A site that places exposed hydrophobic side chains among carboxylates, amides and hydroxyls makes competing demands on a binder, which has to cover the nonpolar surface without stranding polar groups away from water or a hydrogen-bonding partner. A largely helical patch on a GCN5-like N-acetyltransferase posed this problem for an antibody Fv. All structures and outcomes described here were computed rather than measured, with each effect resting on a structure prediction model's interface score.

The target sequence was: MIVIQSPRLQLSQFQMRDAQEVFGCITPAIARFMPWEPPSWSEYVTRCEKRVQAPEPNKFSFVVRRLDNRECLGMASLEDADSVSPVLGLWLKESAHGQGFGREVVAALVEWGHATLGKGSFIYPVAIQNIASRRIAENLHGEIIGNRTNPKYDSVVYRIPFYESPNSQFS

The starting Fv was: VH: QVQLKESGPGLVAPSQSLSITCTVSGFSLTDYTINWVRQPPEKGLEWLGMILPLGSQLYNSALKSRLSITKDNSKSQVFLKMNSLQTDDTARYYCAMDEDDRGLGYWGQGTLVTVSA VL: NIMMTQSPSSLAVSAGEKVTMSCKSSQSLFLISKQKNYLAWYQQKPGQSPKLLIYWASNRDSGVPDRFTGSGSGTDFTLTINSVQTEDLAVYYCHQRLGEPTFGGGTKLEIK

Here is the predicted structure of the unmutated complex.
């Protein structure tokens, strides 16, 4: 089971026992900038069972939890892991917003994807109006490389490079 | 014709474990989710958990530390285990076939479990 | 969890009368993907197992008499029995599966 740790968070591979807590985090507000609508509990648990029993190749799905109290905050993903630039996904529950967790998750996934999968850059599609997610990408040195139209909204597509920590001392 | 029948111990002492078997016919456990629901005497219905076609289990979040649901597809049986029984676990325990978004269309007759010292 | 509140807890009517009972949820049961309310009603007659009456808030299950009507949307739902029959003596439960499944506390219908 894959586990990724950051200063305040743990990202662990999704398991069926996580389904109820993750489902409890989904709201219409979160779905506003996602390519899906909130599912019913029945739809969600059926989808989760299929995901766990027949996982898609080159897709990694992680539950985001706080280290200090194990609170479930949402989901993160890395898709198309065999491509030159895998695709990042993230959503966090509303009460977890505005605390720097989104940036921490994306940074942790980029570091893991580089160290484990050998990737040098990552694709992060973001709804144009999702200012918070756009700032995450830009703070991680992401640059816009294109646009995408979705049924619900238009997106900008960021490419986020793996970037060595600024506190590395060298000449 | 779809049928479900629960079989349980009747009387159980506090702190012991409960085991109930749901035997089904008229459908395959590989096609349908089975739910467990209980009803204390003169009280309402409480969902306990479910087992999905591929064998995954989900539980009532308040009770999940005490519950275990398993099945044997070849015997058409679903098993409910509940640990650390207390007197307020006295109830009629039902299994029901889940018809997806339509709901719980077929129920067993239920089996009464009394938790008494 | 989504809490389900039913009212009244009990009522008594004469055969032939119209009965309404209420079910309220702590959050909307409207499922956007299906454009329907994910709310069911169950009937439990004395000594019997629950029986599904209504799904999607207003759809009668097979074999359910026309006198049973489900209505409402969002957080407020009603079960109506247009002309109560003596065999309708039961407790009626609403049930949601939009979230982790929960039942209402029930409405007991008695026939005078």
């Amino acid at each position: 089971m894959i586990v990724i740790q950051s200063p305040r968070l743990q990202l662990s591979q999704f398991q069926m026992r996580d389904a109820q807590e993750v489902f409890g985090c989904i709201t219409p507000a979160i779905a506003r900038f996602m390519p899906w609508e909130p599912p019913s509990w029945s739809e969600y648990v059926t989808r989760c069972e299929k995901r766990v029993q027949a996982p898609e190749p080159n897709k990694f799905s992680f539950v985001v939890r706080r280290l200090d109290n194990r609170e479930c905050l949402g989901m993160a993903s890395l898709e198309d892991a065999d491509s030159v630039s895998p695709v990042l996904g993230l959503w966090l529950k509303e009460s977890a917003h505005g605390q720097g967790f989104g940036r921490e998750v994306v940074a942790a996934l980029v570091e893991w994807g580089h160290a484990t999968l050998g990737k040098g850059s990552f694709i992060y599609p973001v709804a144009i109006q999702n200012i918070a997610s756009r700032r995450i990408a830009e703070n991680l040195h992401g640059e816009i490389i294109g646009n995408r139209t979705n049924p619900k909204y238009d997106s900008v597509v960021y490419r986020i490079p793996f970037y060595e920590s600024p506190n590395s001392q060298f000449s | 014709q779809v049928q479900l029948k629960e079989s349980g111990p009747g009387l159980v002492a506090p702190s012991q474990s409960l085991s109930i078997t749901c035997t089904v016919s008229g459908f395959s456990l590989t096609d349908y989710t089975i739910n467990w629901v209980r009803q204390p005497p003169e009280k309402g219905l409480e969902w306990l958990g479910m087992i999905l076609p591929l064998g995954s289990q989900l539980y009532n979040s308040a009770l999940k530390s005490r519950l275990s649901i398993t099945k044997d597809n070849s015997k058409s049986q679903v098993f409910l285990k509940m640990n650390s029984l207390q007197t307020d676990d006295t109830a009629r325990y039902y299994c029901a076939m889940d018809e997806d978004d339509r709901g719980l269309g077929y129920w067993g007759q239920g089996t009464l479990v009394t938790v008494s010292a | 969890n989504i809490m389900m509140t039913q009212s009244p807890s009990s009522l008594a009517v004469s055969a032939g009368e119209k009965v309404t009972m209420s079910c309220k949820s702590s959050q909307s049961l409207f499922l956007i993907s299906k454009q329907k309310n994910y709310l069911a009603w169950y009937q439990q007659k004395p000594g019997q197992s629950p029986k599904l009456l209504i799904y999607w808030a207003s759809n009668r299950d097979s074999g359910v008499p026309d006198r049973f009507t489900g209505s409402g949307s969002g957080t407020d739902f009603t079960l109506t029995i247009n002309s109560v029959q003596t065999e309708d003596l039961a407790v009626y439960y609403c049930h949601q599966r939009l979230g982790e499944p929960t039942f209402g506390g029930g409405t007991k219908l008695e026939i005078k």

The prefixes H: and L: mark residues of the binder's heavy and light chains, and target residues have no prefix. Numbering is sequential along each chain and follows no antibody convention. Each variant was made from, and compared with, the best design up to that point, called the reference.

In the starting model, CDR-H2 lay against M16, Q20 and the helix running from W41 to Q53. CDR-L3 met Q20 and the stretch from S40 to S42, while CDR-L1 reached P39, S40 and E43.

The first variant, H:L54V, was far inferior by the score. This CDR-H2 leucine had rested against E49 and Q53 while its backbone hydrogen-bonded to E49. Valine is shorter and branches next to the backbone, so it may have lost reach or strained the loop, but the complex was modelled with too little confidence to identify new contacts.

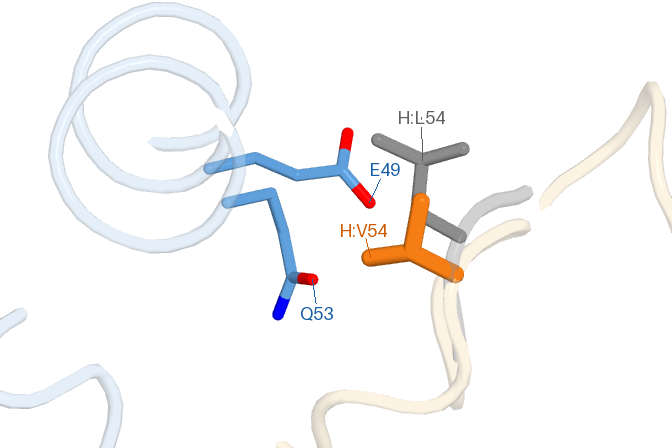
H:L54V beside E49 and Q53, with the old side chain in gray, the new one in orange and target residues in blue. Here and below, any dashes link polar atoms that lie close in one sampled model; a bond that most other predictions lack is treated as absent in the text.

H:L54N, at the same position, was computed to be highly unfavorable. Asparagine is close to leucine in size but ends in a polar amide. Again no reliable placement emerged, although the two results together suggested that both the length and the hydrocarbon character of leucine suited the methylene groups of E49 and Q53.

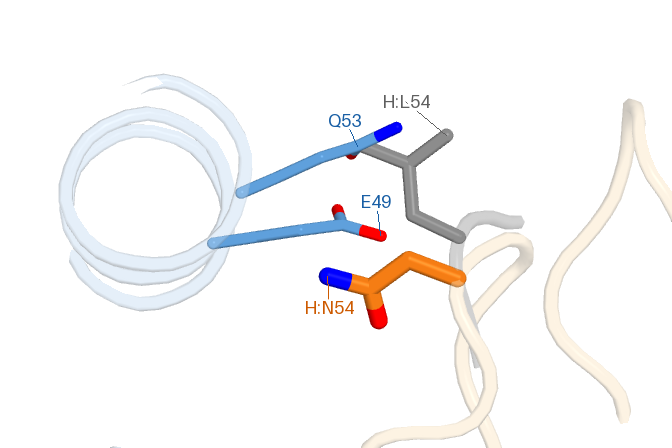
H:L54N with target residues E49 and Q53.

With H:S56T, the modelled interaction became much weaker. The serine, also in CDR-H2, had sat against M16 and E49 and hydrogen-bonded to E49 through both backbone and side chain. Threonine retains a hydroxyl, so its extra methyl group may have crowded this snug arrangement. The variant's pose was too uncertain to confirm that.

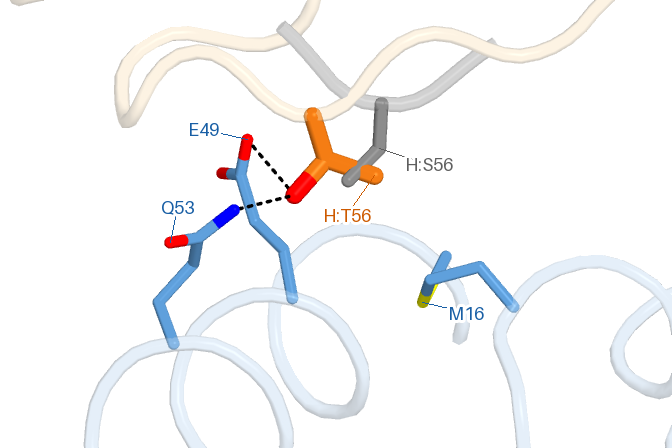
H:S56T in the vicinity of M16, E49 and Q53.

H:L58E was expected to reduce affinity sharply. From further along CDR-H2, the leucine had touched M16, Q20, W41 and V45, a mostly nonpolar group. No dependable complex was obtained with glutamate, plausibly because a carboxylate would have to shed water there with no positive charge to compensate.

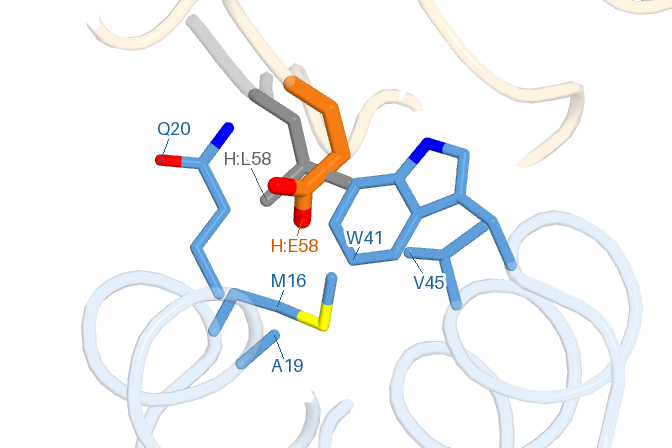
H:L58E among M16, A19, Q20, W41 and V45.

The CDR-L3 edit L:E100P was far superior by the score and became the reference. Glutamate had offered a hydrogen bond to Q20, whereas proline lay against Q20, F23 and W41. Its compact ring probably suited the aromatic surface, and it may also have stiffened the loop or helped by removing a charge. The gain came even though H:W47 and H:M50 lost contact with W41, and H:L58 with Q20.

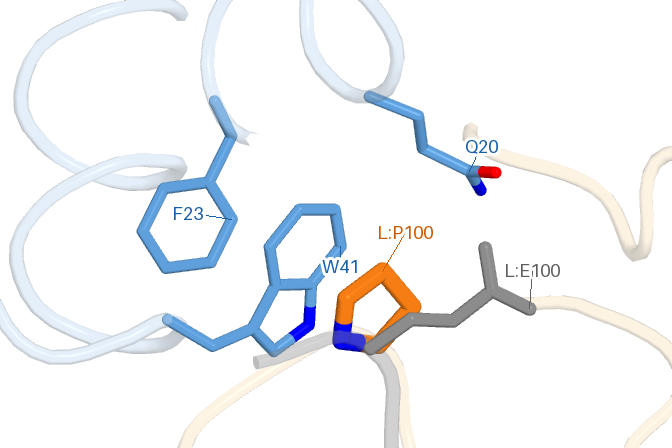
L:E100P with Q20, F23 and W41.

A variant combining H:L58Q, L:R97H, L:L98F and L:P100K was computed to be strongly unfavorable. The Fv adopted a different pose, in which neither H:Q58 nor L:K100 kept a consistent hold on the target. L:H97 made a backbone hydrogen bond to K50 and L:F98 met K50, Q53 and A54, replacing bonds to S42 and W41. Polar substitutions facing the W41 patch may have dislodged the binder, but the individual effects could not be separated.

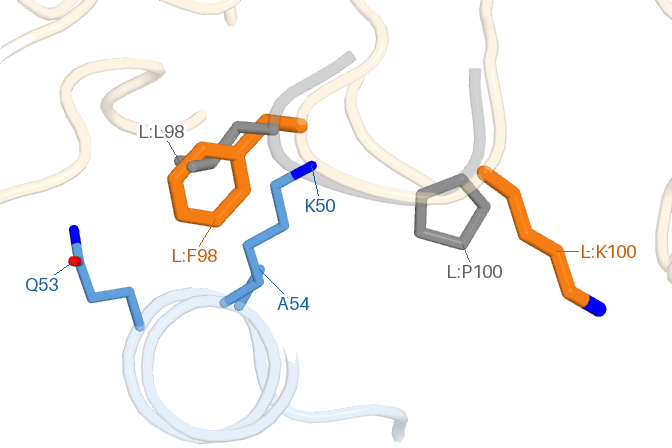
L:L98F and L:P100K with K50, Q53 and A54, the old binder superimposed on the new pose.

L:P101R weakened the modelled interaction. This CDR-L3 proline had leaned on W41, while the arginine hydrogen-bonded to S42 and L:R97 lost its own bond to that serine. Nonpolar contact thus appeared to have been traded for a mere change of hydrogen-bonding partner. Renewed contact of H:M50 with W41 and a bond from L:N1 to Q20 did not make up the difference.

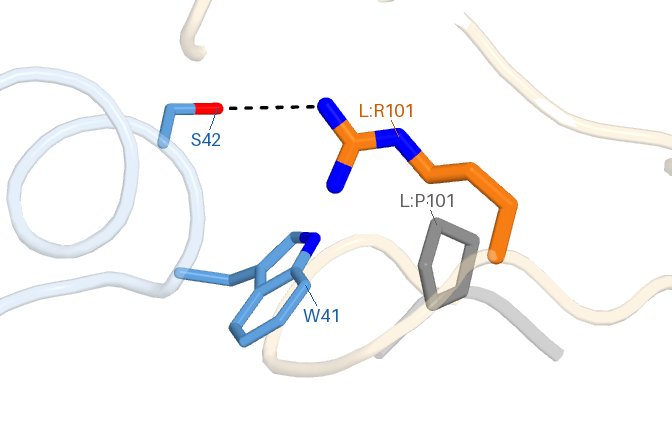
L:P101R next to W41 and S42.

H:S56V was expected to reduce affinity greatly. Valine kept the backbone bond to E49 and touched M16, E49 and Q53, but could not reproduce the serine's side-chain hydrogen bonds to E49 and Q53. Light-chain contacts also suffered, including the backbone bond between L:L98 and W41 and the contact of L:P100 with F23. Since threonine had fared badly despite its hydroxyl, branching at the beta carbon was a likely shared liability.

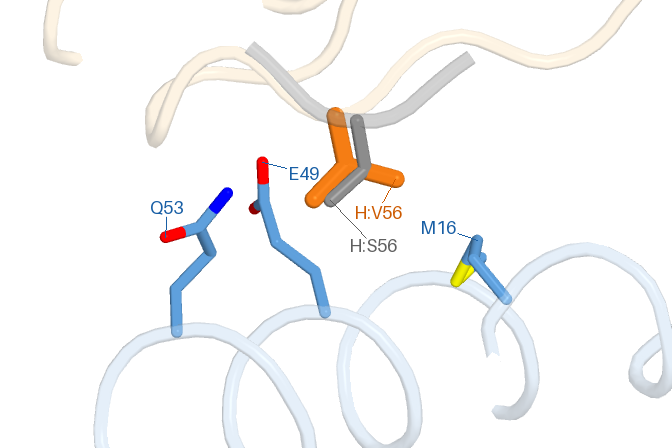
H:S56V with M16, E49 and Q53.

The CDR-H3 edit H:D100S left the score essentially unchanged and was not retained. Aspartate and serine each only grazed S42, consistent with a peripheral position where charge mattered little.

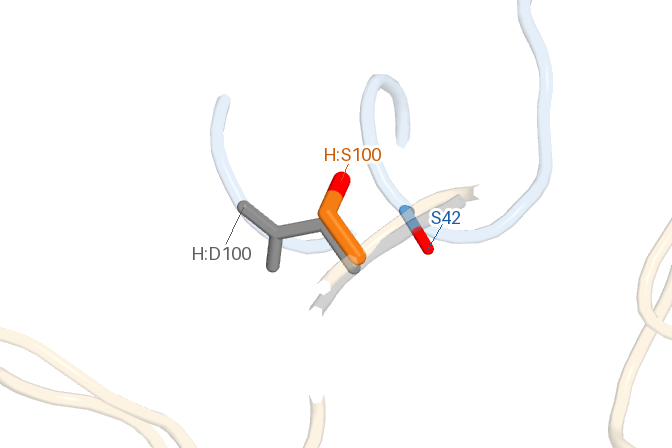
H:D100S near S42.

H:L52F, in CDR-H2, was computed to be favorable and joined L:E100P in the reference. Phenylalanine preserved the leucine's contacts with V45 and E49 and extended to M16, presumably covering more nonpolar surface. Elsewhere, H:L54 reached K50, L:S33 reached P38, and H:D101 hydrogen-bonded to S42. Contacts of H:L58 with V45 and L:L31 with P39 disappeared, as did the side-chain bond from H:S56 to E49, which was evidently dispensable in this setting.

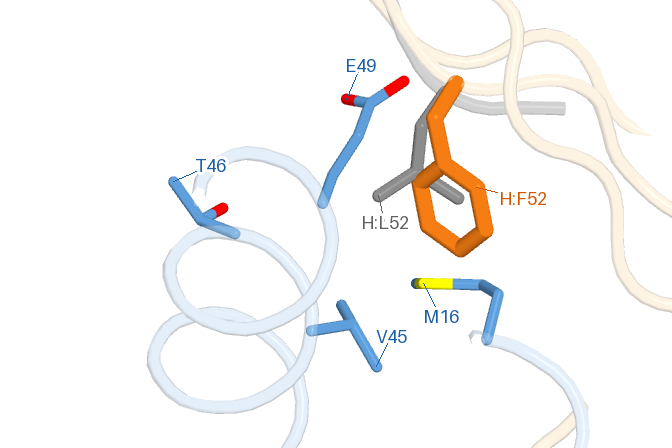
H:L52F alongside M16, V45, T46 and E49.

H:D101E was computed to be about neutral, and the reference stayed as it was. Aspartate at this CDR-H3 position had hydrogen-bonded to S42, and the longer glutamate bonded to S40 as well. The added bond brought no evident benefit, perhaps because it was offset by the cost of ordering a more flexible side chain.

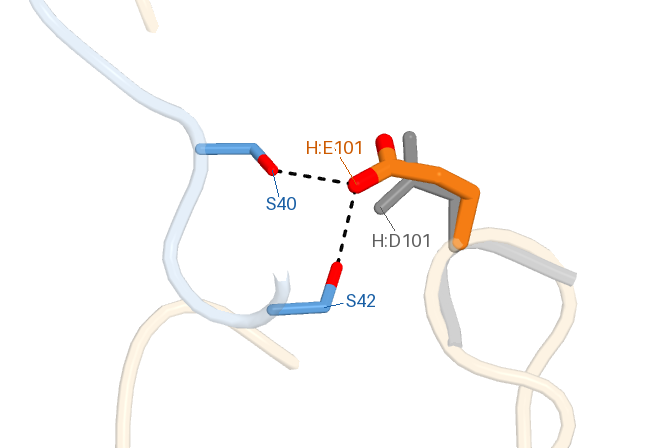
H:D101E with S40 and S42.

The combination of H:F52L, H:L58F, H:D101E and L:R97N was expected to enhance affinity and became the reference, thereby restoring leucine at H:52. That reversion gave up a contact with M16, while H:F58 added A19 and V45 to its predecessor's contacts with M16 and W41. H:E101 hydrogen-bonded to S40 and lay against S42, and L:N97, like the arginine, only brushed W41. H:M50 returned to W41, and H:S56 recovered its side-chain bond to E49 while losing that to Q53. Fuller coverage of the hydrophobic patch by H:F58 was a plausible contributor, but no variant isolated it, and the gain belonged to the set.

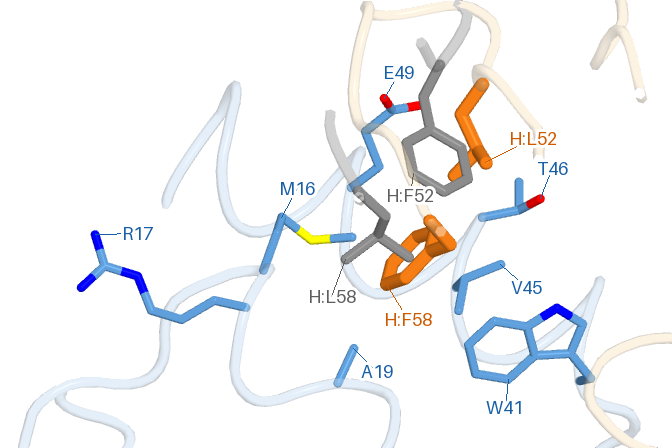
H:L58F and H:F52L with target residues including M16, A19, W41, V45 and E49.

H:E101S was inferior by the score. The short serine lost the hydrogen bond to S40 and scarcely reached S42. Given that aspartate and glutamate had performed alike, the position seemed to favor a carboxylate able to accept a hydrogen bond from the target's serines, with either length sufficing.

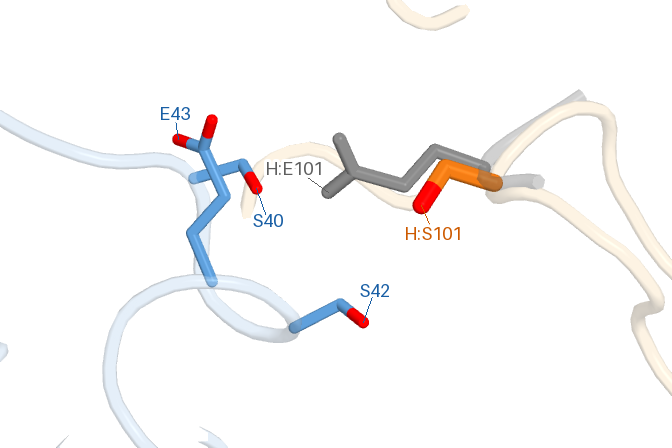
H:E101S beside S40, S42 and E43.

When H:F58L, L:N97V, L:P100F and L:P101V were introduced together, the modelled interaction became far weaker. H:L58 retained only M16, and L:F100 touched Q20 without the proline's contacts to F23 and W41. L:V97 remained marginal, and L:V101 had no lasting contact. A new salt bridge between L:K34 and E43 and new hydrogen bonds to Q53 and the P38 backbone did not rescue the variant. Uncovering the W41 patch was the likely cost, though no single edit could be blamed.

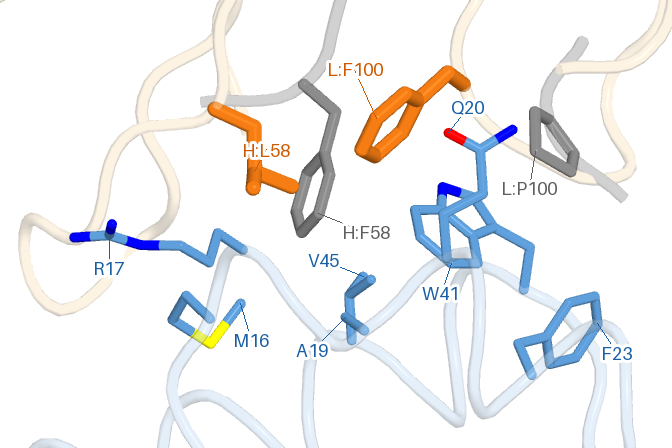
H:F58L and L:P100F with target residues including M16, A19, Q20, F23, W41 and V45.

H:Y59K was expected to leave affinity about the same and was not carried forward. Both side chains made only glancing contact with Q20. Although adjacent to H:F58 in CDR-H2, this position apparently lay at the margin of the interface.

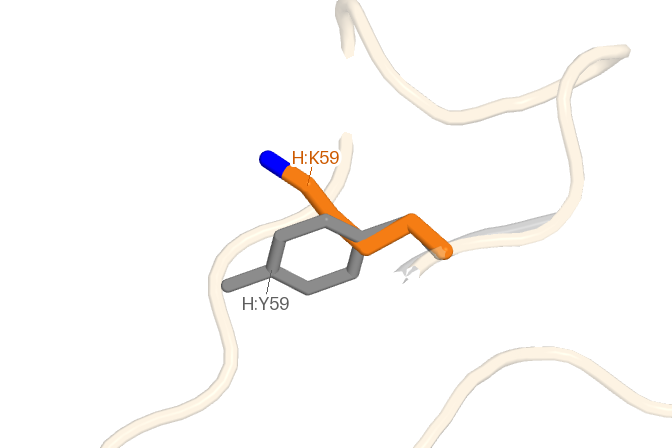
H:Y59K, with no target residue close enough to be drawn.

H:F58Y was computed to be very unfavorable. Tyrosine kept the ring's contacts with M16, A19, W41 and V45 and even added a hydrogen bond to the M16 backbone, yet L:P100 came away from Q20 and F23. Accommodating the hydroxyl may have shifted the binder at the expense of CDR-L3, and the new bond may not have repaid the cost of removing that group from water.

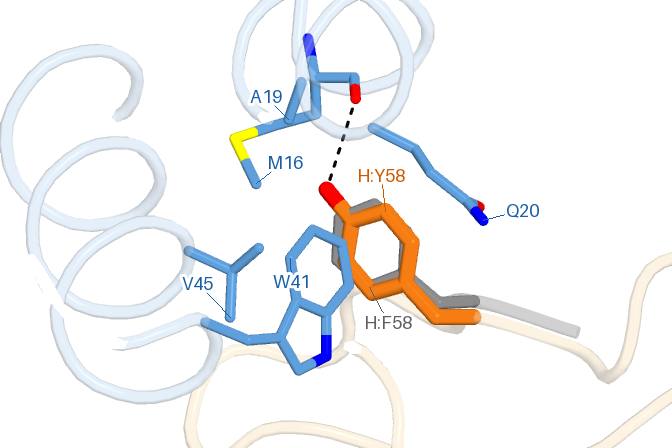
H:F58Y among M16, A19, Q20, W41 and V45.

The variant carrying H:L54F, L:Y38K, L:P100L and L:P101S was greatly inferior by the score. H:F54 reproduced the leucine's contacts with E49 and Q53, so the visible losses lay elsewhere. In CDR-L1, L:K38 hardly reached S40, where the tyrosine had rested. L:L100 kept W41 but lost Q20 and F23, L:S101 made no persistent contact, and H:E101 parted from S40 and S42. This pattern pointed toward the light-chain edits without establishing that H:L54F was harmless.

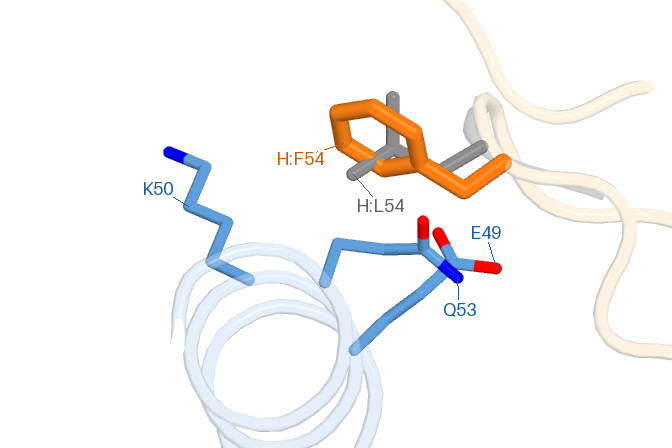
H:L54F with E49, K50 and Q53.

The best design overall carried H:L58F, H:D101E, L:R97N and L:E100P. It was far superior to the starting Fv by the score, and its interface was predicted with confidence.

Its sequence was: VH: QVQLKESGPGLVAPSQSLSITCTVSGFSLTDYTINWVRQPPEKGLEWLGMILPLGSQFYNSALKSRLSITKDNSKSQVFLKMNSLQTDDTARYYCAMDEDERGLGYWGQGTLVTVSA VL: NIMMTQSPSSLAVSAGEKVTMSCKSSQSLFLISKQKNYLAWYQQKPGQSPKLLIYWASNRDSGVPDRFTGSGSGTDFTLTINSVQTEDLAVYYCHQNLGPPTFGGGTKLEIK

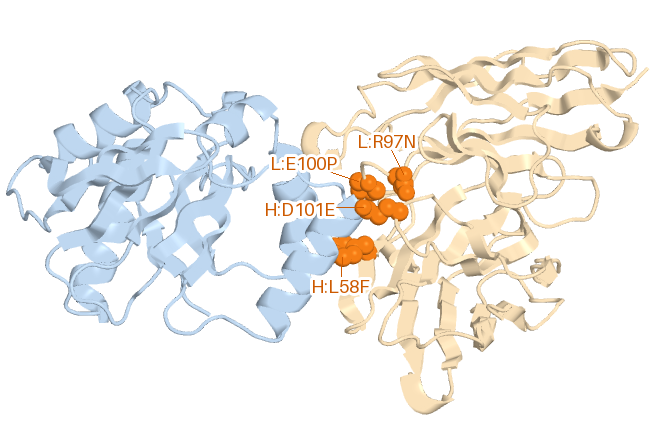
The whole final complex, with the target in pale blue, the binder in pale orange and the side chains that differ from the start as orange spheres.

Taken together, the predictions favored close nonpolar coverage of the surface formed by M16, A19, F23, W41 and V45. Proline at L:100 gave the clearest individual gain, and every combination that replaced it fared much worse. H:58 called for a hydrophobic side chain without a polar tip, phenylalanine in the best design, supported by H:M50 against W41 and by leucine or phenylalanine at H:52. Around E49, the preferred arrangement was a run of backbone hydrogen bonds from H:L54, H:G55 and H:S56, with leucine supplying nonpolar reach and serine a small, unbranched side chain. At S40 and S42, the models favored a carboxylate at H:101, while L:L31, L:Y38 and L:L98 surrounded S40 and the L:L98 backbone paired with that of W41.

The predictions argued against a charge or hydroxyl at H:58, beta-branching at H:56, valine or asparagine at H:54, serine at H:101 and arginine at L:101, whereas the peripheral H:100 and H:59 tolerated the edits tried. Above all, they disfavored gaining a hydrogen bond or salt bridge at the price of nonpolar contact around W41 and F23.